Nanobody mutations against a nuclear transport factor 2 family protein

The target is a nuclear transport factor 2 family protein from Geodermatophilaceae bacterium: MSTPLDLIVAWHDAVRDRDLEAVAGLVHSDVEVGGPKGSGHGVDLIREWVQTSGIGLEIESFLQRGLTFVVGQEATWPDPDAAGGRTQPVAVASVFVVQGARISKILRFDEAEAALEAAGFRSTPN

The starting nanobody, numbered sequentially rather than by an antibody scheme, is: QVQLQESGGGLVQAGGSLRLSCAASGSISSLHLMGWYRQAPGKQRELVAVIFRGREYYADSVKGRFTISRDNAKNTVYLQMDSLRPEDTAVYYCNAQPGKRSITEYWGQGTQVTVSS

Folding the sequences together gives this model.
């Protein structure tokens, strides 16, 4: 049986490989998908986003609270003006929720603090 | 392989303080994330504090009372625990992740903290 973390790793691998069948197969049909400007539902939404954005995501680290994960990632996008055709890596973070044997929620954030707050953690110096 | 060794636990009166340390050793190329979890009897292990991308994050239950810090040169993370309460009684575990294309994580064996009323 795949662990929740195994599903999240496999999902990142599928995005890297542009394997849209795997991207769709690892999530619930009504998966919640969110970005900086809003959220929606459905496997077609995540499939289209992966296909059209050209995003590359590499896992950096993860924190787990039950079935909710805050995943630190490095993101790249296509950039025809850049050496190598992609942007320099940008540190981003996502919240993943796993229910059963599939991912039920993927919320992407530009800042780690926002992802951690969405998962119930607060940044407090001292 | 990386080994984590916690120290600094013990028995303390409510209102008191303890300082936990976790030193990483072994094949240390880089440890991207280090933090502390705890597990009280009959409960699930929970995240207490972590240093993530240079910032400190805390569970609400310990905010304002606990302080996490890290000495990167020594690959050591600390947890200063002040104003301890009986509900802070737990085994405290250090967690570390090398990061960078790896989902490997390491756990220490744990150190007991017991806060008497």
């Amino acid at each position: 049986m795949s662990t929740p973390l195994d599903l999240i790793v496999a999902w990142h691998d599928a995005v890297r490989d542009r394997d849209l069948e795997a991207v769709a197969g690892l999530v619930h049909s009504d998966v919640e998908v969110g970005g900086p400007k809003g959220s929606g539902h459905g496997v077609d939404l995540i499939r289209e986003w992966v296909q059209t954005s050209g995003i590359g995501l590499e896992i950096e680290s993860f924190l787990q609270r039950g079935l909710t994960f805050v995943v630190g990632q490095e993101a790249t996008w296509p950039d025809p003006d850049a050496a190598g055709g992609r942007t320099q890596p940008v540190a981003v973070a996502s919240v993943f929720v796993v229910q059963g044997a599939r991912i039920s929620k993927i919320l992407r954030f530009d800042e780690a603090e926002a992802a951690l707050e969405a998962a119930g953690f607060r940044s407090t110096p001292n | 392989q990386v080994q984590l060794q916690e120290s600094g636990g013990g028995l303390v009166q409510a209102g008191g303080s303890l300082r936990l340390s976790c030193a990483a050793s072994g094949s240390i190329s880089s440890l991207h994330l280090m933090g502390w979890y705890r597990q009280a009897p009959g409960k699930q292990r929970e995240l207490v504090a972590v240093i993530f991308r240079g910032r400190e994050y805390y569970a609400d239950s310990v905010k304002g009372r606990f302080t996490i810090s890290r000495d990167n040169a020594k690959n050591t993370v600390y947890l200063q625990m002040d104003s301890l309460r009986p509900e802070d009684t737990a085994v405290y575990y250090c967690n570390a992740q090398p990061g960078k294309r790896s989902i490997t994580e390491y756990w220490g064996q744990g150190t007991q903290v017991t806060v008497s009323s």

All structures and binding effects here are predicted, not measured.

Would a design with E to S at position 56 and Y to E at position 57 be preferred over the starting nanobody? No, it is predicted to bind far worse. In the binder's CDR2, E56 only grazes the target, while Y57 rests against target E113, L116 and S123. The variant cannot be placed reliably. Putting an acid in place of a ring beside target E113 and L116 may be responsible, though neither mutation is tested alone.

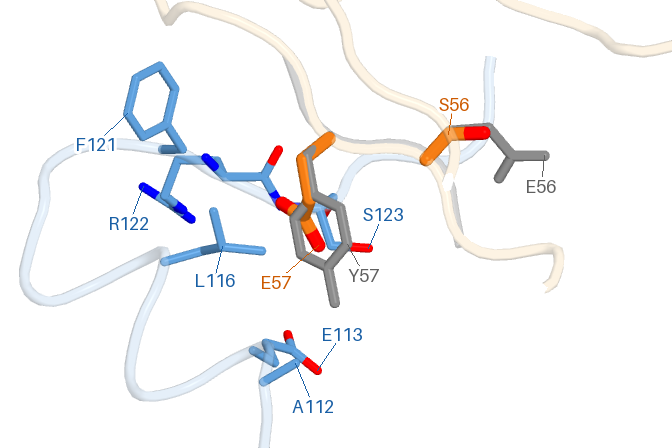
Y57E and E56S are overlaid on the earlier pose near target E113, L116 and S123, with old side chains gray, new ones orange and target residues blue. Here and below, any dashes link polar atoms that lie close in one sampled model; only those that persist from model to model count as bonds in the text.

Do R to V at position 55, Y to V at position 57 and G to R at position 99 raise affinity? Yes, predicted affinity improves, and this design becomes the current lead. Position 55 in CDR2 trades a salt bridge with target E113 for packing against E113, L116 and R122, while V57 meets target L116 and F121. In CDR3, R99 adds a salt bridge to target E74. Both nonpolar packing and the new charge pair could contribute.

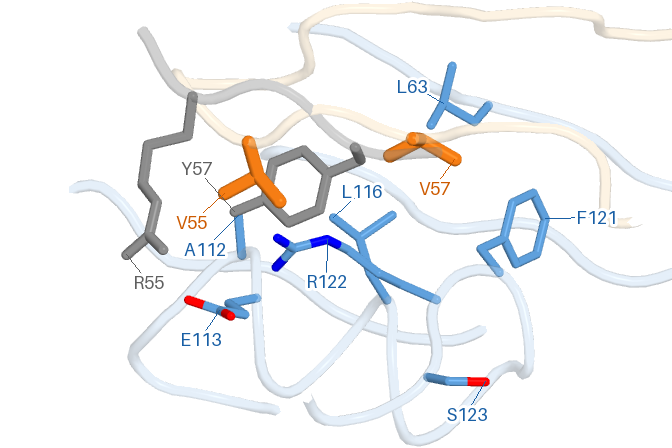
Y57V and R55V are shown with target E113, L116, F121 and R122.

Is F to Y at position 52 harmful or helpful? Very harmful, the prediction suggests. F52 in CDR2 nestles among target S61, F62, L63, V70, A112 and L116. Tyrosine hydrogen-bonds to target E60 but keeps only S61 and A112 of those neighbors, so its hydroxyl seems ill suited to this largely nonpolar pocket.

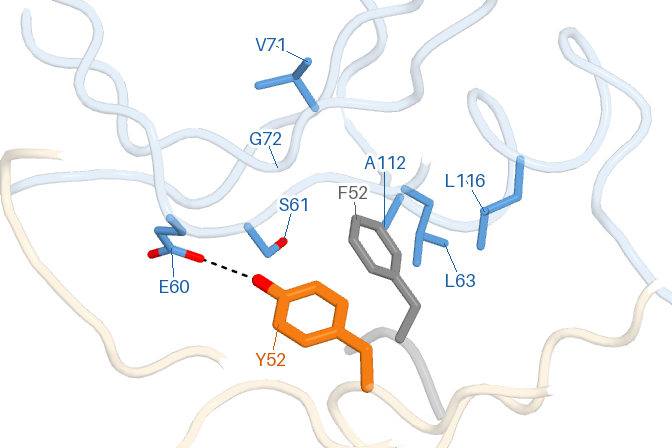
F52Y is shown with target E60, S61, L63 and A112.

Would Q to E at position 97 with I to R at position 103 be preferred for engaging the target? No, the current lead is predicted to bind better. Both sit in CDR3, and position 97 keeps its hydrogen bond to the target's F62 backbone. R103 gains a salt bridge with target D6 but loses V9, I59 and F62, perhaps a poor exchange for hydrophobic contact.

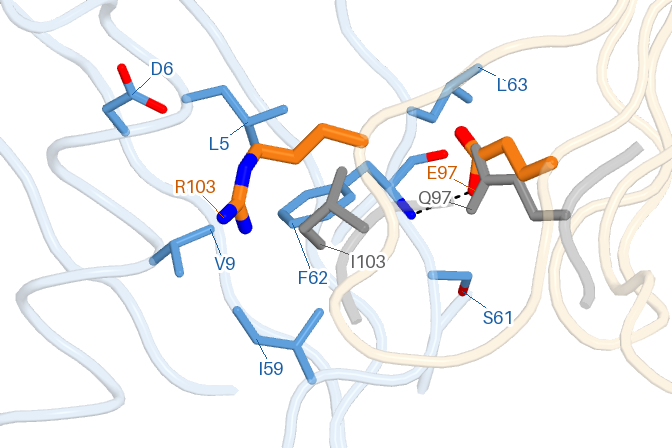
I103R and Q97E are shown with target D6, V9, I59 and F62.

Is F to R at position 52 a gain-of-affinity mutation? No, predicted affinity falls sharply. No dependable bound structure emerges, but the pocket around target L63, V70 and L116 probably accommodates a charge poorly. Both polar replacements for F52 fit that reading.

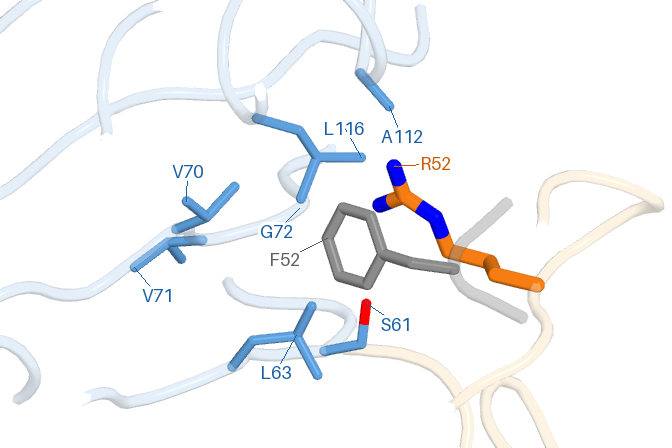
F52R is overlaid on the earlier pose near target L63, V70 and L116.

Are V to P at position 55 and K to L at position 100 harmful or helpful together? Very harmful, as modelled. P55 touches the same target residues as valine, and position 100 in CDR3 stays peripheral, so the contacts offer little explanation. Proline may strain the CDR2 backbone.

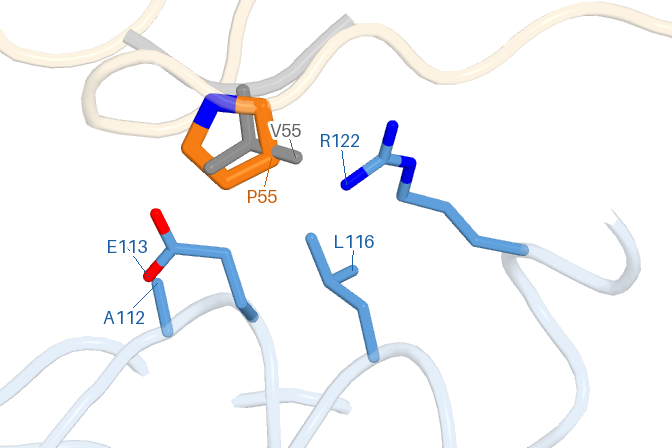
V55P is shown with target E113, L116 and R122.

Would H to N at position 32 with S to R at position 102 be preferred over the current lead? Yes, this design is predicted to bind better and takes the lead. H32 in CDR1 already hydrogen-bonds to target E60, and asparagine directs its bond to that residue's backbone. Position 102 in CDR3 makes no lasting contact before or after, and neither mutation can be credited alone.

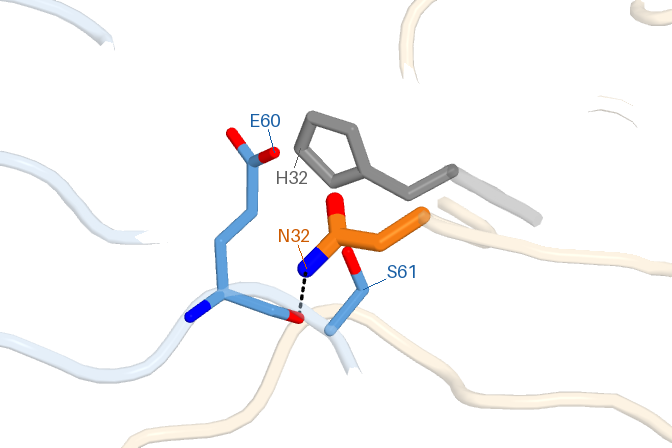
H32N is shown with target E60 and S61.

Do N to E at position 32 and I to Y at position 103 increase affinity? No, they reduce predicted affinity. E32 loses the backbone hydrogen bond and brings a negative charge close to target E60. Y103 adds target L5 and V9 to its contacts with I59 and F62, but repulsion may outweigh that extra packing.

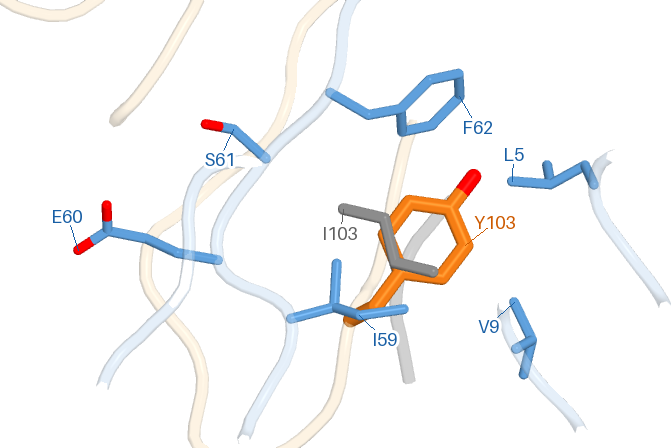
I103Y is shown with target L5, V9, I59 and F62.

Is it harmful or helpful to combine E to D at position 56, V to S at position 57 and R to G at position 99? Very harmful, by prediction. D56 remains marginal. S57 hydrogen-bonds to the target's R122 backbone but gives up F121, and G99 forfeits the salt bridge with target E74. Either loss could matter, as could the disappearance of binder N32's hydrogen bond.

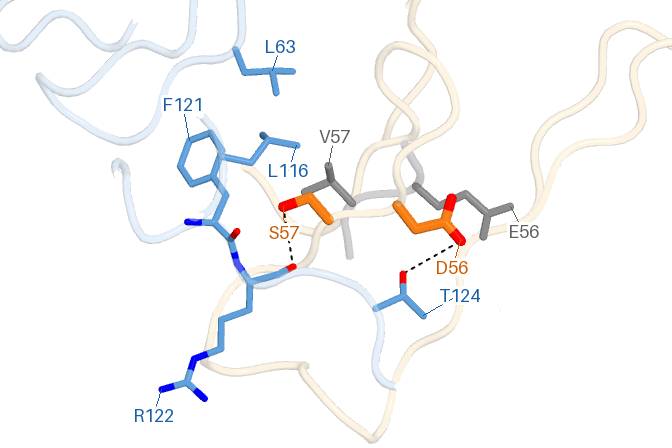
V57S and E56D are shown with target L116, F121 and R122.

Would V to I at position 55 be preferred for engaging the target? Yes, it is predicted to bind better and becomes the current lead. Here valine touches target L116 and R122, whereas isoleucine reaches A112, E113, L116 and S123. Its extra carbon seems to cover the target helix more fully. Binder Y37 and G54 also gain hydrogen bonds, to target Q64 and N126 respectively.

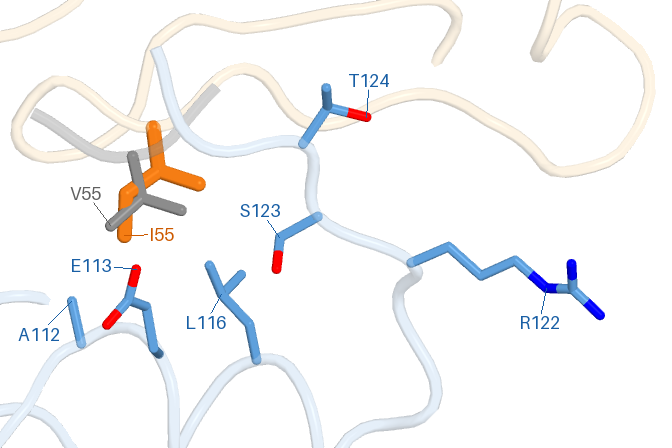
V55I is shown with target A112, E113, L116 and S123.

Do I to L at position 55 and R to I at position 99 bring a gain in affinity? No, computed affinity drops. L55 keeps similar helix contacts, while I99 leaves target E74 without its salt bridge. That lost pairing is a plausible cause, although binder G54 also loses its hydrogen bond.

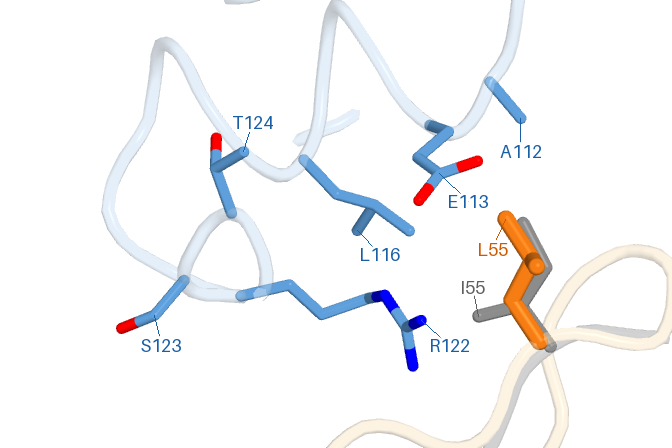
I55L is shown with target A112, E113, L116 and R122.

Are V to N at position 50 and E to D at position 105 harmful or helpful? The pair is predicted to be very harmful. In the current lead, V50 in CDR2 lies against target L63, and E105 in CDR3 against target F62. The variant has no trustworthy pose, but a polar amide and a shorter acid may both cover these hydrophobic strand residues poorly.

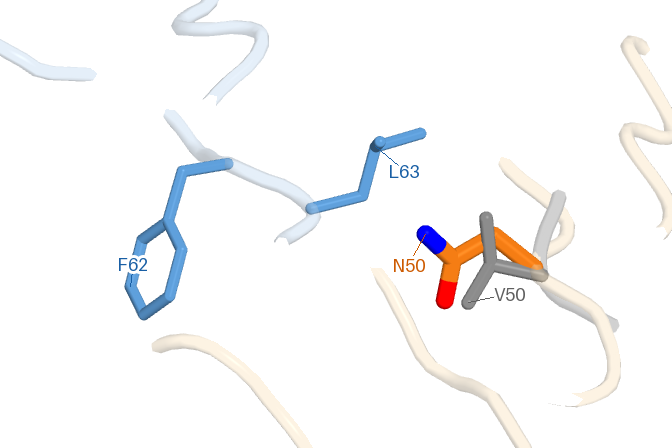
V50N is overlaid on the earlier pose near target F62 and L63.

Would a design with R to A at position 53, E to L at position 56 and I to L at position 103 be preferred? No, the current lead is expected to bind far better. R53 in CDR2 forms a salt bridge with target E60 and hydrogen-bonds to the backbone of target Q73 and V92, all of which alanine loses. L56 retains a backbone bond with target T124 and L103 broadens its packing, making the missing arginine the likeliest cause.

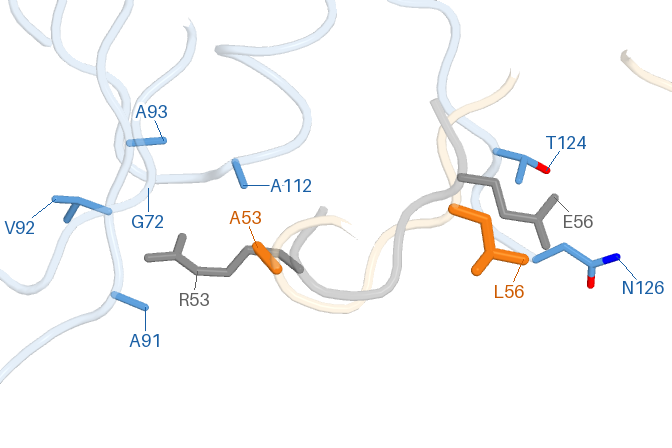
R53A and E56L are shown with target G72, V92, A112 and T124.

Is V to I at position 57 a gain-of-affinity mutation? No, it lowers predicted affinity. Isoleucine keeps target L116 and F121 but loses L63, and binder Y37 and G54 lose their hydrogen bonds. The added bulk may nudge the surrounding interface out of place.

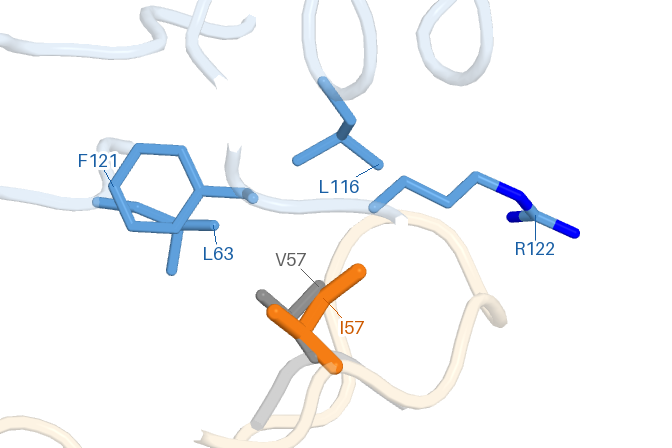
V57I is shown with target L63, L116 and F121.

Is E to R at position 105 harmful or helpful? Very harmful, according to the prediction. Arginine still leans on target F62 and adds a hydrogen bond to Q64, so its own contacts do not explain the drop. Binder Y37 and G54 lose their hydrogen bonds, suggesting a wider disturbance from the longer, oppositely charged side chain.

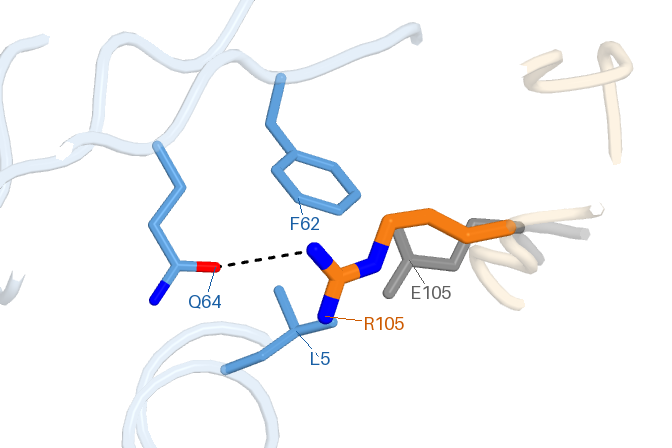
E105R is shown with target L5, F62 and Q64.

Would Y to A at position 58 with E to L at position 105 be preferred over the current lead? No, predicted binding is far worse. Position 58 in CDR2 loses only glancing contact with target R122 and T124, L105 still meets target F62, and binder Y37 loses its hydrogen bond. These modest changes do not fully explain the result, though every design replacing E105 fares badly.

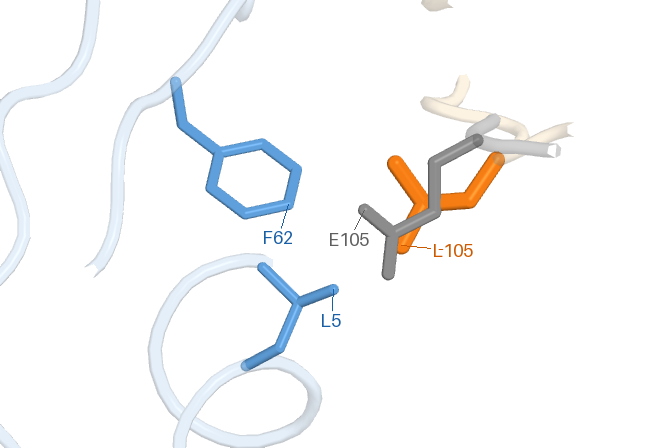
E105L is shown with target L5 and F62.

The best design overall carries H32N, R55I, Y57V, G99R and S102R, and is predicted to bind far better than the start, with a confidently modelled interface: QVQLQESGGGLVQAGGSLRLSCAASGSISSLNLMGWYRQAPGKQRELVAVIFRGIEVYADSVKGRFTISRDNAKNTVYLQMDSLRPEDTAVYYCNAQPRKRRITEYWGQGTQVTVSS

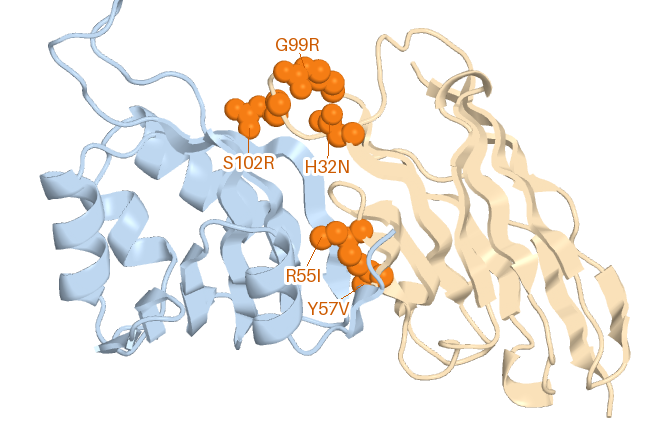
The final complex shows the target in pale blue and the binder in pale orange, with side chains that differ from the start as orange spheres.

The predictions favor a binder with a closely fitted nonpolar center. Phenylalanine at 52 fills the pocket around target L63, V70 and L116, and valine at 50 sits on target L63. Size matters nearby: isoleucine is preferred to valine at 55, against the target helix, while valine is preferred to isoleucine at 57, beside target F121.

Around this center, the favored design pairs arginines at 53, 99 and 102 with target E60, E74 and D13 respectively. Binder N32 and Q97 offer neutral amides to the target backbone, while I103 and E105 cover target F62. Most of these choices are tested only in combination, so their separate value is uncertain. The predictions argue against polar replacements at 52 and replacing E105, and more tentatively against polar residues at 50 or 57, proline at 55, an acid beside target E60, and removing R53 or R99. An added hydrogen bond or salt bridge is no assurance of better predicted binding, especially when it costs hydrophobic packing.